Mutations in an antibody Fv directed at an archaeal Sm protein

The target was an Sm domain-containing protein from Archaea. Its site lay mostly on β-strands, where hydrophobic side chains were mixed with charged ones.

Target sequence: MRPLTLLMKSVGSNVRLKLKDNSIYVGRLIECDEHMNVILQNAQEIIDEEKRIGYGKIFIRGNNILYIIISPGK

Starting Fv: VH: QVQLQQSGAELVRPGTSVKVSCKASGYTFTDFPIQWIKQRPGQGLEWIGVILASFRFIDYNANFKGKATLTADKSSSIVYMQLSSLTSDDSAVYFCARADESIPTLFHYWGQGTTLTVSS VL: DVVMTQTPLSLPVSLGDQASISCSSSQSLLNSNVTKVSHWYLQKPGQSPKLLIYKISNRASGVPDRFSGSGSGTYFTLKISRVEAEDLGVYFCSQHSDSPITFGGGTKLEIK

A model of the two together, with the target as the first chain:
Amino acid sequence: MRPLTLLMKSVGSNVRLKLKDNSIYVGRLIECDEHMNVILQNAQEIIDEEKRIGYGKIFIRGNNILYIIISPGK
Amino acid sequence: QVQLQQSGAELVRPGTSVKVSCKASGYTFTDFPIQWIKQRPGQGLEWIGVILASFRFIDYNANFKGKATLTADKSSSIVYMQLSSLTSDDSAVYFCARADESIPTLFHYWGQGTTLTVSS
Amino acid sequence: DVVMTQTPLSLPVSLGDQASISCSSSQSLLNSNVTKVSHWYLQKPGQSPKLLIYKISNRASGVPDRFSGSGSGTYFTLKISRVEAEDLGVYFCSQHSDSPITFGGGTKLEIK
């Protein structure tokens, strides 16, 4: 299955993003496009093992994403 | 360089509508959301909502649903905000803003503001 | 909505003074792993707001090191170690974690 097709089928799932600047975001994937641009709901930036910064909805540009981990359904 | 150029001041009568524009330049318009903020004298800043043209993504502060309507024209790189059923409470300066390239969700680039006066 | 409460509303100073502005958020701490943060903007007379401090303590590009931010829990502080004329204006704290985005009521930094 192509990575973009898997991502688009995963709308509604929780995801973990690693960005090229080494930042890590987790949240519910509510939108994505063919350029891997994404919108996350209930997003958190993971700073370290004990510290996360909460965000509401955030937009992340696909060209900043290094990789995406998609959580299996429930 | 990133610029957000807003339309000029408006003097309007109650019960009418007005459309404020925000023209983006210096970046790829569809790559970043544009947000709108209201500032009344003595009342600080209120977030109105956000629009991202590439997804047709629009989200509103509940206090502005039915008051504000956000649209975008990709070909001209302009975001519009229409305010309807104007009252004196709508008299304010309205700003459009965009996030920084590296730090999502913050208001780093701001338009110059559009002053709206609703006269009786 | 999360209410951001700023104090003082007006802060008269002499140039060279230290200034301190406080901001608190109305929400309770429900999750031990989620840190609430405040951001700070400065609006000079006749201008648009400008980002000053983000994520509690990080200075935006071009912001002098006389500005510092701190905070924990729901309480946040902006300090200016030596006020200069260019620092005068209205300071706003904000939170972007919960929708809608909300701002403090502003603190006017002005000459005595």
């Amino acid at each position: 299955m192509r990575p973009l097709t898997l991502l688009m089928k995963s709308v509604g799932s929780n995801v973990r993003l690693k960005l090229k600047d080494n930042s890590i975001y987790v949240g519910r994937l509510i939108e994505c496009d063919e350029h891997m641009n994404v919108i996350l709901q209930n997003a958190q930036e993971i700073i370290d093992e004990e510290k996360r910064i909460g965000y509401g909805k955030i937009f992340i540009r696909g060209n900043n994403i290094l990789y995406i981990i998609i959580s299996p359904g429930k | 360089q990133v610029q957000l150029q807003q339309s000029g001041a408006e003097l309007v009568r109650p019960g009418t509508s007005v459309k404020v524009s925000c023209k983006a330049s210096g970046y790829t318009f569809t790559d970043f959301p544009i947000q709108w903020i209201k500032q009344r004298p003595g009342q600080g800043l209120e977030w109105i909502g956000v629009i991202l043209a590439s997804f047709r993504f629009i989200d509103y502060n509940a206090n502005f649903k039915g008051k504000a309507t956000l649209t975008a024209d990709k070909s001209s790189s302009i975001v519009y905000m229409q305010l309807s059923s104007l009252t004196s409470d709508d008299s304010a300066v309205y700003f459009c803003a965009r996030a920084d390239e590296s730090i999502p969700t913050l208001f780093h680039y701001w338009g110059q503001g559009t002053t709206l006066t609703v006269s009786s | 909505d999360v209410v951001m409460t700023q104090t003082p509303l007006s802060l008269p100073v002499s140039l060279g003074d230290q200034a301190s502005i406080s901001c608190s958020s109305s929400q309770s701490l429900l999750n031990s792993n989620v840190t609430k943060v405040s951001h700070w903007y400065l609006q000079k007379p006749g201008q648009s707001p400008k980002l000053l401090i983000y994520k509690i303590s990080n200075r935006a590009s071009g912001v002098p090191d006389r500005f510092s931010g701190s905070g924990s829990g729901t309480y946040f502080t902006l300090k200016i170690s030596r006020v200069e004329a260019e620092d005068l204006g209205v300071y706003f704290c904000s939170q972007h974690s919960d929708s809608p985005i909300t701002f403090g009521g502003g603190t006017k930094l002005e000459i005595k």

All structures and outcomes here were predicted in silico, with binding judged from a model of the interface and never measured. The prefixes H: and L: mark the antibody's heavy and light chains, and unprefixed residues belong to the target. Numbering is sequential along each chain.

In the starting model, H:P33, H:L52, H:F55 and H:F57 covered a patch around I39 and F59, while H:T105 rested on I58. Salt bridges joined H:D31 to R61, H:D59 to K57 and L:K55 to E45. The light chain also hydrogen-bonded to the backbone of R52, G54 and G56. Each trial was built on, and compared with, the best design so far, called the incumbent.

Trial 1, H:F55L in CDR-H2, was predicted to be neutral and was not kept. Leucine retained E31, C32, D33 and I39 but no longer reached N37 or F59, while H:P104 settled against I58. A smaller hydrophobic side chain apparently sufficed here.

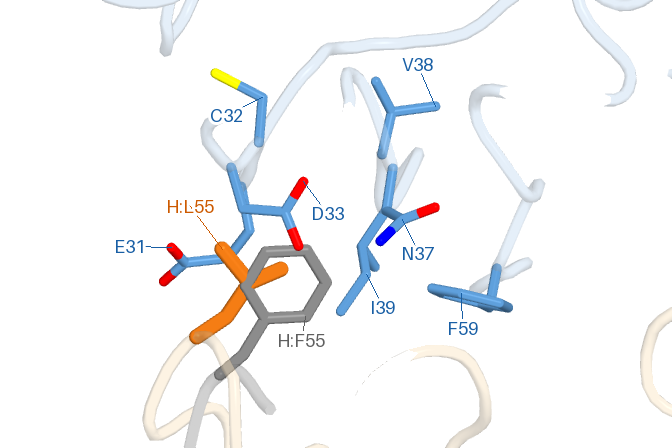
H:F55L, with the old side chain in gray, the new one in orange, and target residues including D33, I39 and F59 in blue. The close-ups each come from a single predicted structure, whose polar contacts are dashed; some don't hold up in repeat predictions, and the text doesn't count them.

Trial 2, H:F32Y + L:L29P, ranked level with the incumbent, which stayed. In CDR-H1, tyrosine preserved the ring's contact with R61 and added a hydrogen bond to it, without evident benefit. The CDR-L1 position made no lasting target contact as either residue.

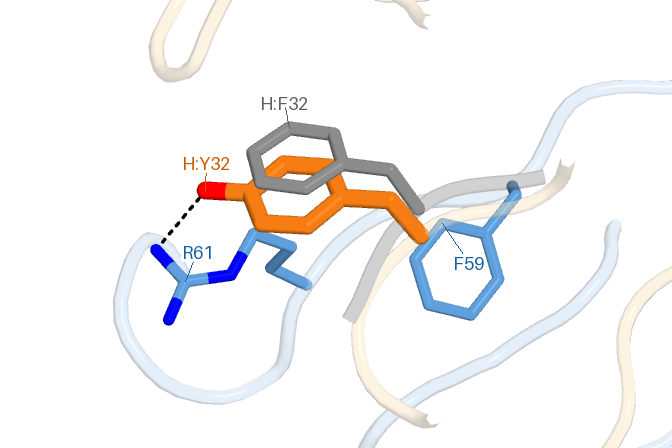
H:F32Y beside target residues F59 and R61.

Trial 3, H:F32E + L:K55G, produced a large predicted loss. The mutations removed the ring lying against R61 and the CDR-L2 lysine that paired with E45 and touched I53. Either removal could have mattered, but the complex could not be modelled reliably enough to say more.

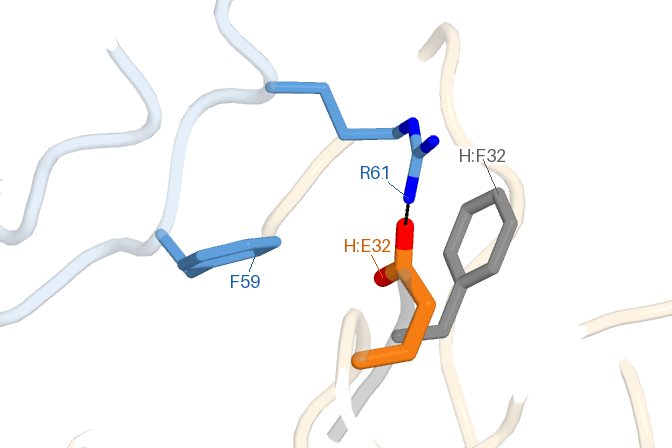
H:F32E with target residues F59 and R61.

Trial 4, H:P33F + H:L52G, left the ranking essentially unchanged and was set aside. Glycine gave up the CDR-H2 contact with F59, while the new CDR-H1 phenylalanine reached both F59 and I39. The larger ring may have compensated for the missing leucine.

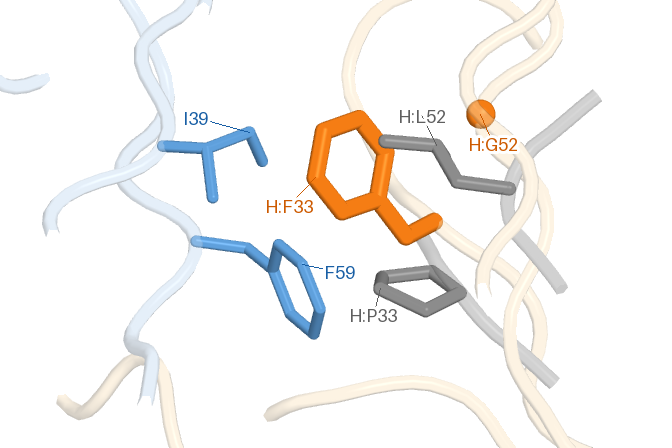
H:P33F + H:L52G near target residues I39 and F59.

Trial 5, H:I103T + L:S38P, underperformed in silico. Neither original residue, in CDR-H3 and CDR-L1 respectively, had steadily touched the target, and the mutant's placement was uncertain, so contacts offered no explanation. Proline might have distorted the light-chain loop.

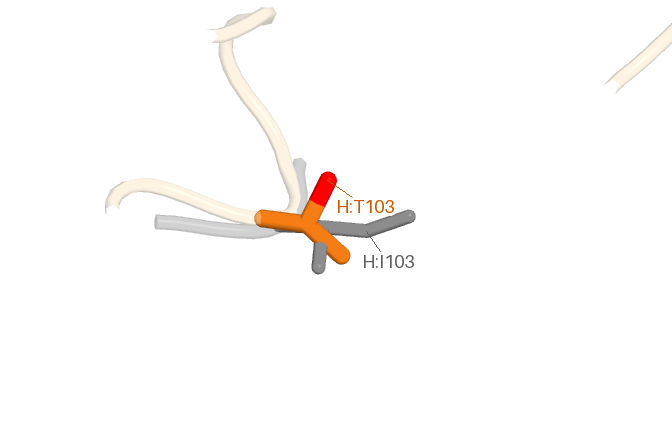
H:I103T, with no target residue close enough to be drawn.

Trial 6, H:D31E + H:E101T, made little predicted difference, and the starting design remained the incumbent. The longer acid at H:31 kept the salt bridge to R61. In CDR-H3, H:T101 formed a backbone hydrogen bond to N64 and H:P104 met I58, but H:D59 lost its salt bridge with K57. These changes may have cancelled out.

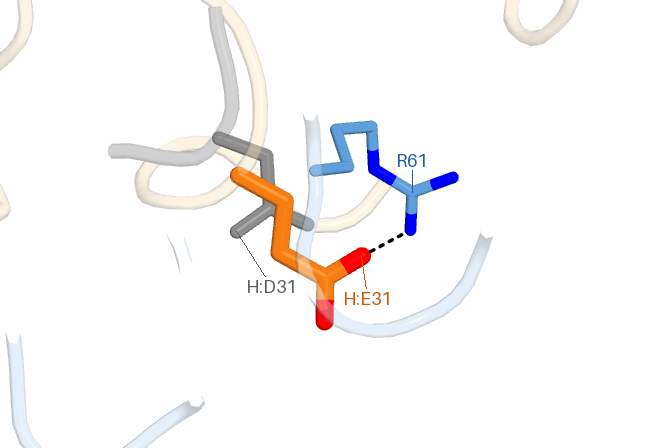
H:D31E next to target residue R61.

With H:P104M in trial 7, the modelled interface improved, and the mutant became the incumbent. This CDR-H3 proline had only grazed Y25 and F59, whereas methionine packed against F59. Its long, flexible, nonpolar side chain probably fitted the ring more closely. L:V34 also gained contact with I53.

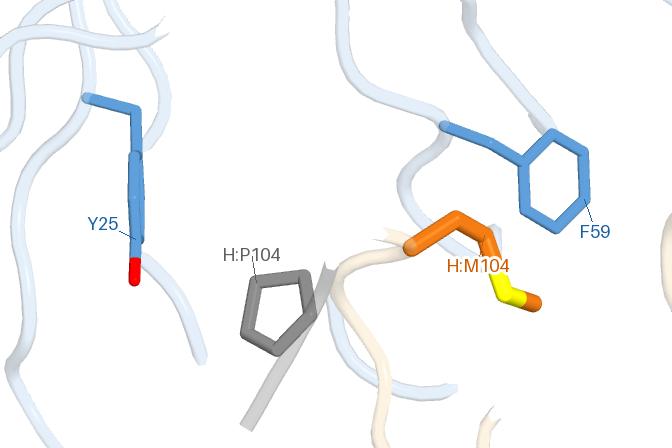
H:P104M with target residues Y25 and F59.

Trial 8, H:S102V + H:I103T, outperformed the incumbent in silico, and both mutations were carried forward. Previously unengaged CDR-H3 positions joined the interface. Valine lay against L19 and Y25, while threonine contacted Y25, Y55 and I58 and formed a main-chain hydrogen bond with F59. Both residues are β-branched, which may have suited an extended backbone pairing with the target strand. Neither could be credited alone, although the result suggested that the predicted loss in trial 5 arose from L:S38P or from the different loop context.

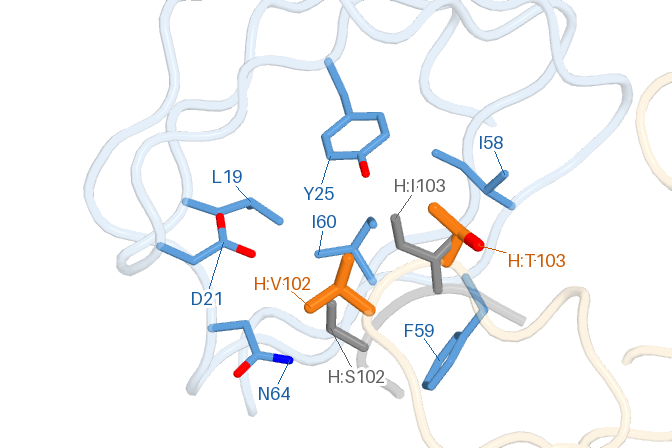
H:S102V + H:I103T among target residues including L19, Y25, I58 and F59.

Trial 9, H:E101P + H:M104Y, ranked far worse. In the incumbent, H:M104 touched F59 and R61, whereas tyrosine touched I58 and F59. H:101 had no stable contact before or after, but proline could have strained the CDR-H3 backbone. The two effects could not be separated.

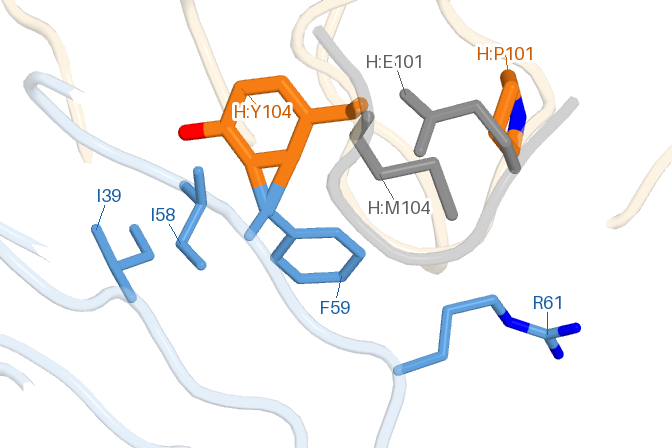
H:E101P + H:M104Y with target residues I39, I58, F59 and R61.

Trial 10, H:M104Y + L:H96N, was neutral in silico and was not adopted. This time tyrosine kept both F59 and R61, and the CDR-L3 asparagine reached Y55, which histidine had not engaged. Tyrosine was thus tolerated in this pairing, hinting that proline had contributed to the preceding result.

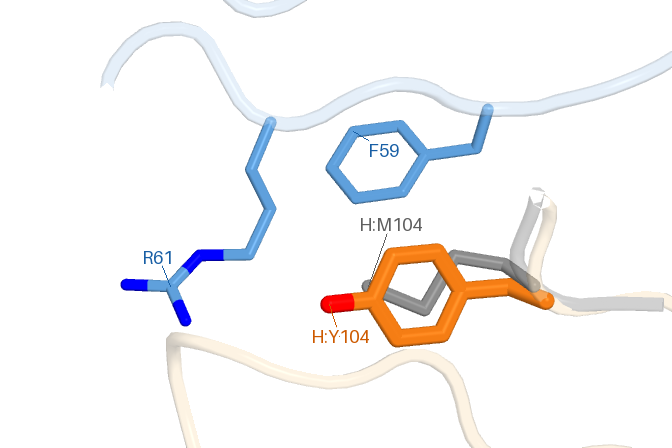
H:M104Y beside target residues F59 and R61.

With H:T105Y + L:S97L in trial 11, the modelled interface deteriorated sharply. The CDR-H3 tyrosine retained I58 and added packing and a hydrogen bond at K57, and L:D98 met G56. In CDR-L3, however, leucine only brushed G56, and the serine's hydrogen bonds to the G54 and G56 backbone disappeared. Their loss was a plausible cause, although crowding by tyrosine could not be excluded.

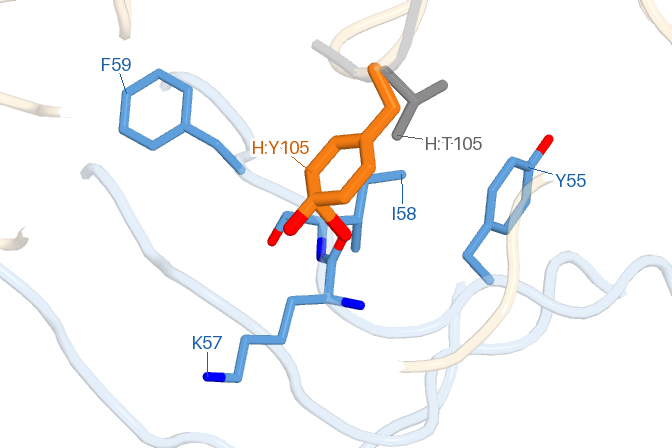
H:T105Y near target residues Y55, K57, I58 and F59.

Trial 12, H:V102N, was predicted to be deleterious. Valine's packing against L19 and Y25 gave way to glancing contacts with L19, D21 and N64, and H:D31 stopped packing against R61. This single mutation suggested that the L19 and Y25 patch preferred a nonpolar partner to an amide, which is costly to remove from water.

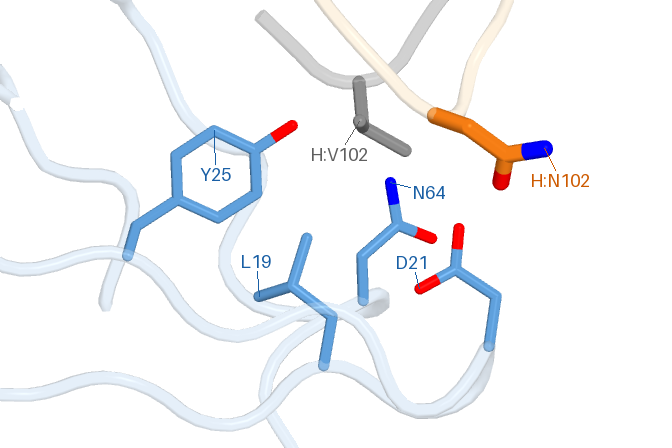
H:V102N with target residues L19, D21, Y25 and N64.

Trial 13, H:V102T + H:T103I, brought a predicted loss. Threonine at H:102 resembled valine in shape but held no steady contact. The restored isoleucine at H:103 merely skimmed Y55, and the main-chain bond to F59 was gone. H:E101 replaced H:D31 in packing against R61. The loop had apparently loosened, whether through added polarity at H:102, added bulk at H:103 or both.

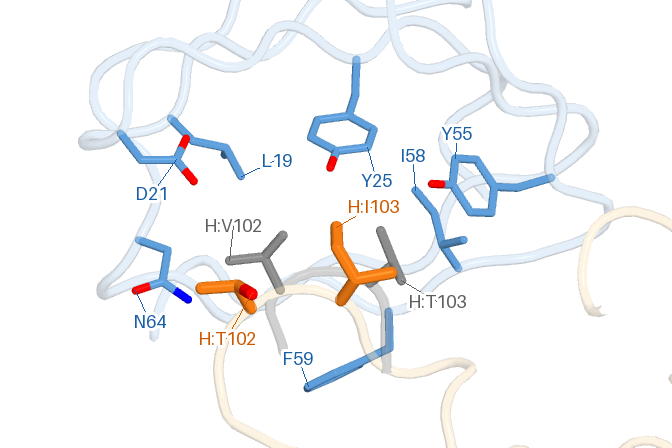
H:V102T + H:T103I among target residues including L19, Y25, Y55 and F59.

Trial 14, H:F55L + L:H96N, yielded a predicted gain and became the incumbent. Leucine kept C32, D33, I39 and F59 while releasing E31 and N37. Asparagine again reached Y55, and H:D59 added packing against K57. Since H:F55L alone had been neutral, the Y55 contact was a plausible contributor, but that earlier test had used a different CDR-H3.

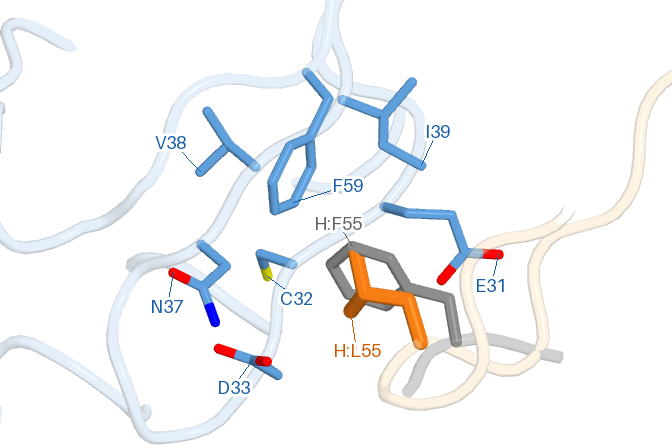
H:F55L with target residues including C32, D33, I39 and F59.

Trial 15, H:M104Y alone, ranked worse. Tyrosine held F59 but lost R61, and neither a new hydrogen bond from H:S54 to D33 nor contact between H:L55 and E31 made up the difference. Flexible methionine seemed better able than a rigid ring to span F59 and R61.

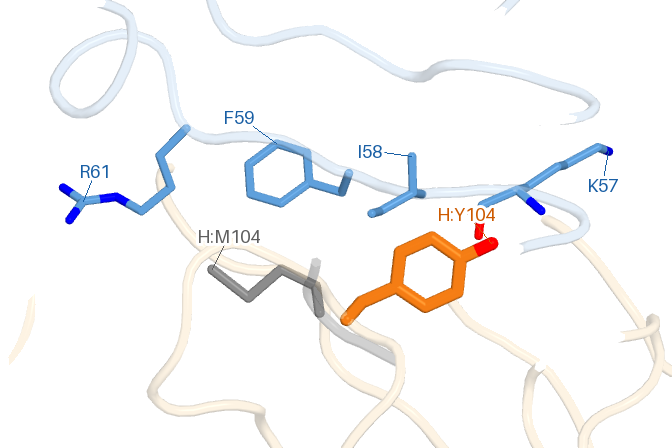
H:M104Y near target residues K57, I58, F59 and R61.

Trial 16, H:A53V + H:M104Y, underperformed the incumbent in silico. H:53 in CDR-H2 still made no consistent contact, and tyrosine exchanged R61 for I60 while keeping F59. H:L55 gained E31 and N37, and H:E101 formed a salt bridge with R61, but packing was lost between H:V102 and L19, H:T103 and Y55, and H:D59 and K57. The ring may have displaced its loop neighbors. Across the H:M104Y trials, only the variant in which tyrosine retained R61 avoided a predicted loss.

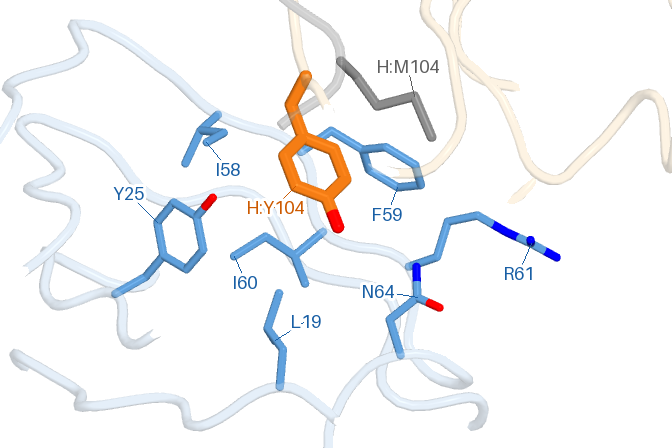
H:M104Y among target residues including Y25, F59, I60 and R61.

The best design overall was that of trial 14, carrying H:F55L + H:S102V + H:I103T + H:P104M + L:H96N. It ranked far better than the starting Fv, and its interface was predicted with moderate confidence.

Final Fv: VH: QVQLQQSGAELVRPGTSVKVSCKASGYTFTDFPIQWIKQRPGQGLEWIGVILASLRFIDYNANFKGKATLTADKSSSIVYMQLSSLTSDDSAVYFCARADEVTMTLFHYWGQGTTLTVSS VL: DVVMTQTPLSLPVSLGDQASISCSSSQSLLNSNVTKVSHWYLQKPGQSPKLLIYKISNRASGVPDRFSGSGSGTYFTLKISRVEAEDLGVYFCSQNSDSPITFGGGTKLEIK

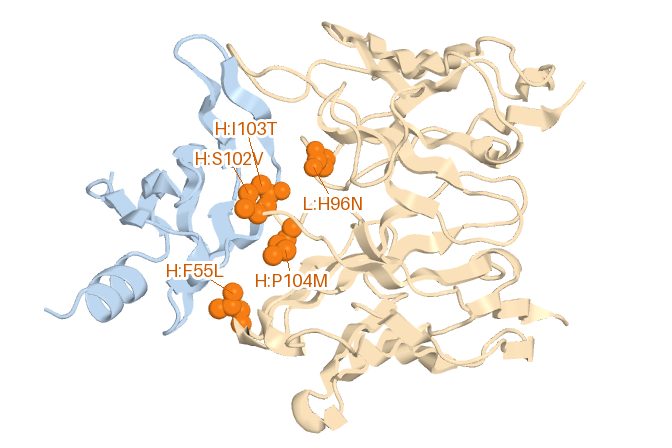
The whole final complex, with the target in pale blue, the Fv in pale orange and side chains that differ from the start as orange spheres.

For this target, the predictions favored a CDR-H3 lying along the strand that bears I58 and F59. It ranked best with a compact nonpolar residue at H:102 against L19 and Y25, threonine at H:103 with its backbone bonded to F59, and a flexible hydrophobic residue at H:104 spanning F59 and R61. Nonpolar side chains at H:33, H:52, H:55 and H:57 covered I39 and F59, with some latitude in size at the first three. The favored design also had an acid at H:31 and an aromatic ring at H:32 for R61, H:D59 and L:K55 opposite K57 and E45, asparagine at L:96 against Y55, and serine at L:97 bonded to the target backbone. The predictions argued against asparagine at H:102 and tyrosine at H:104. Less certainly, since these came in pairs, they disfavored proline at H:101 or L:38, threonine at H:102 with isoleucine at H:103, bulky residues at H:105 and L:97, and removal of H:F32 and L:K55.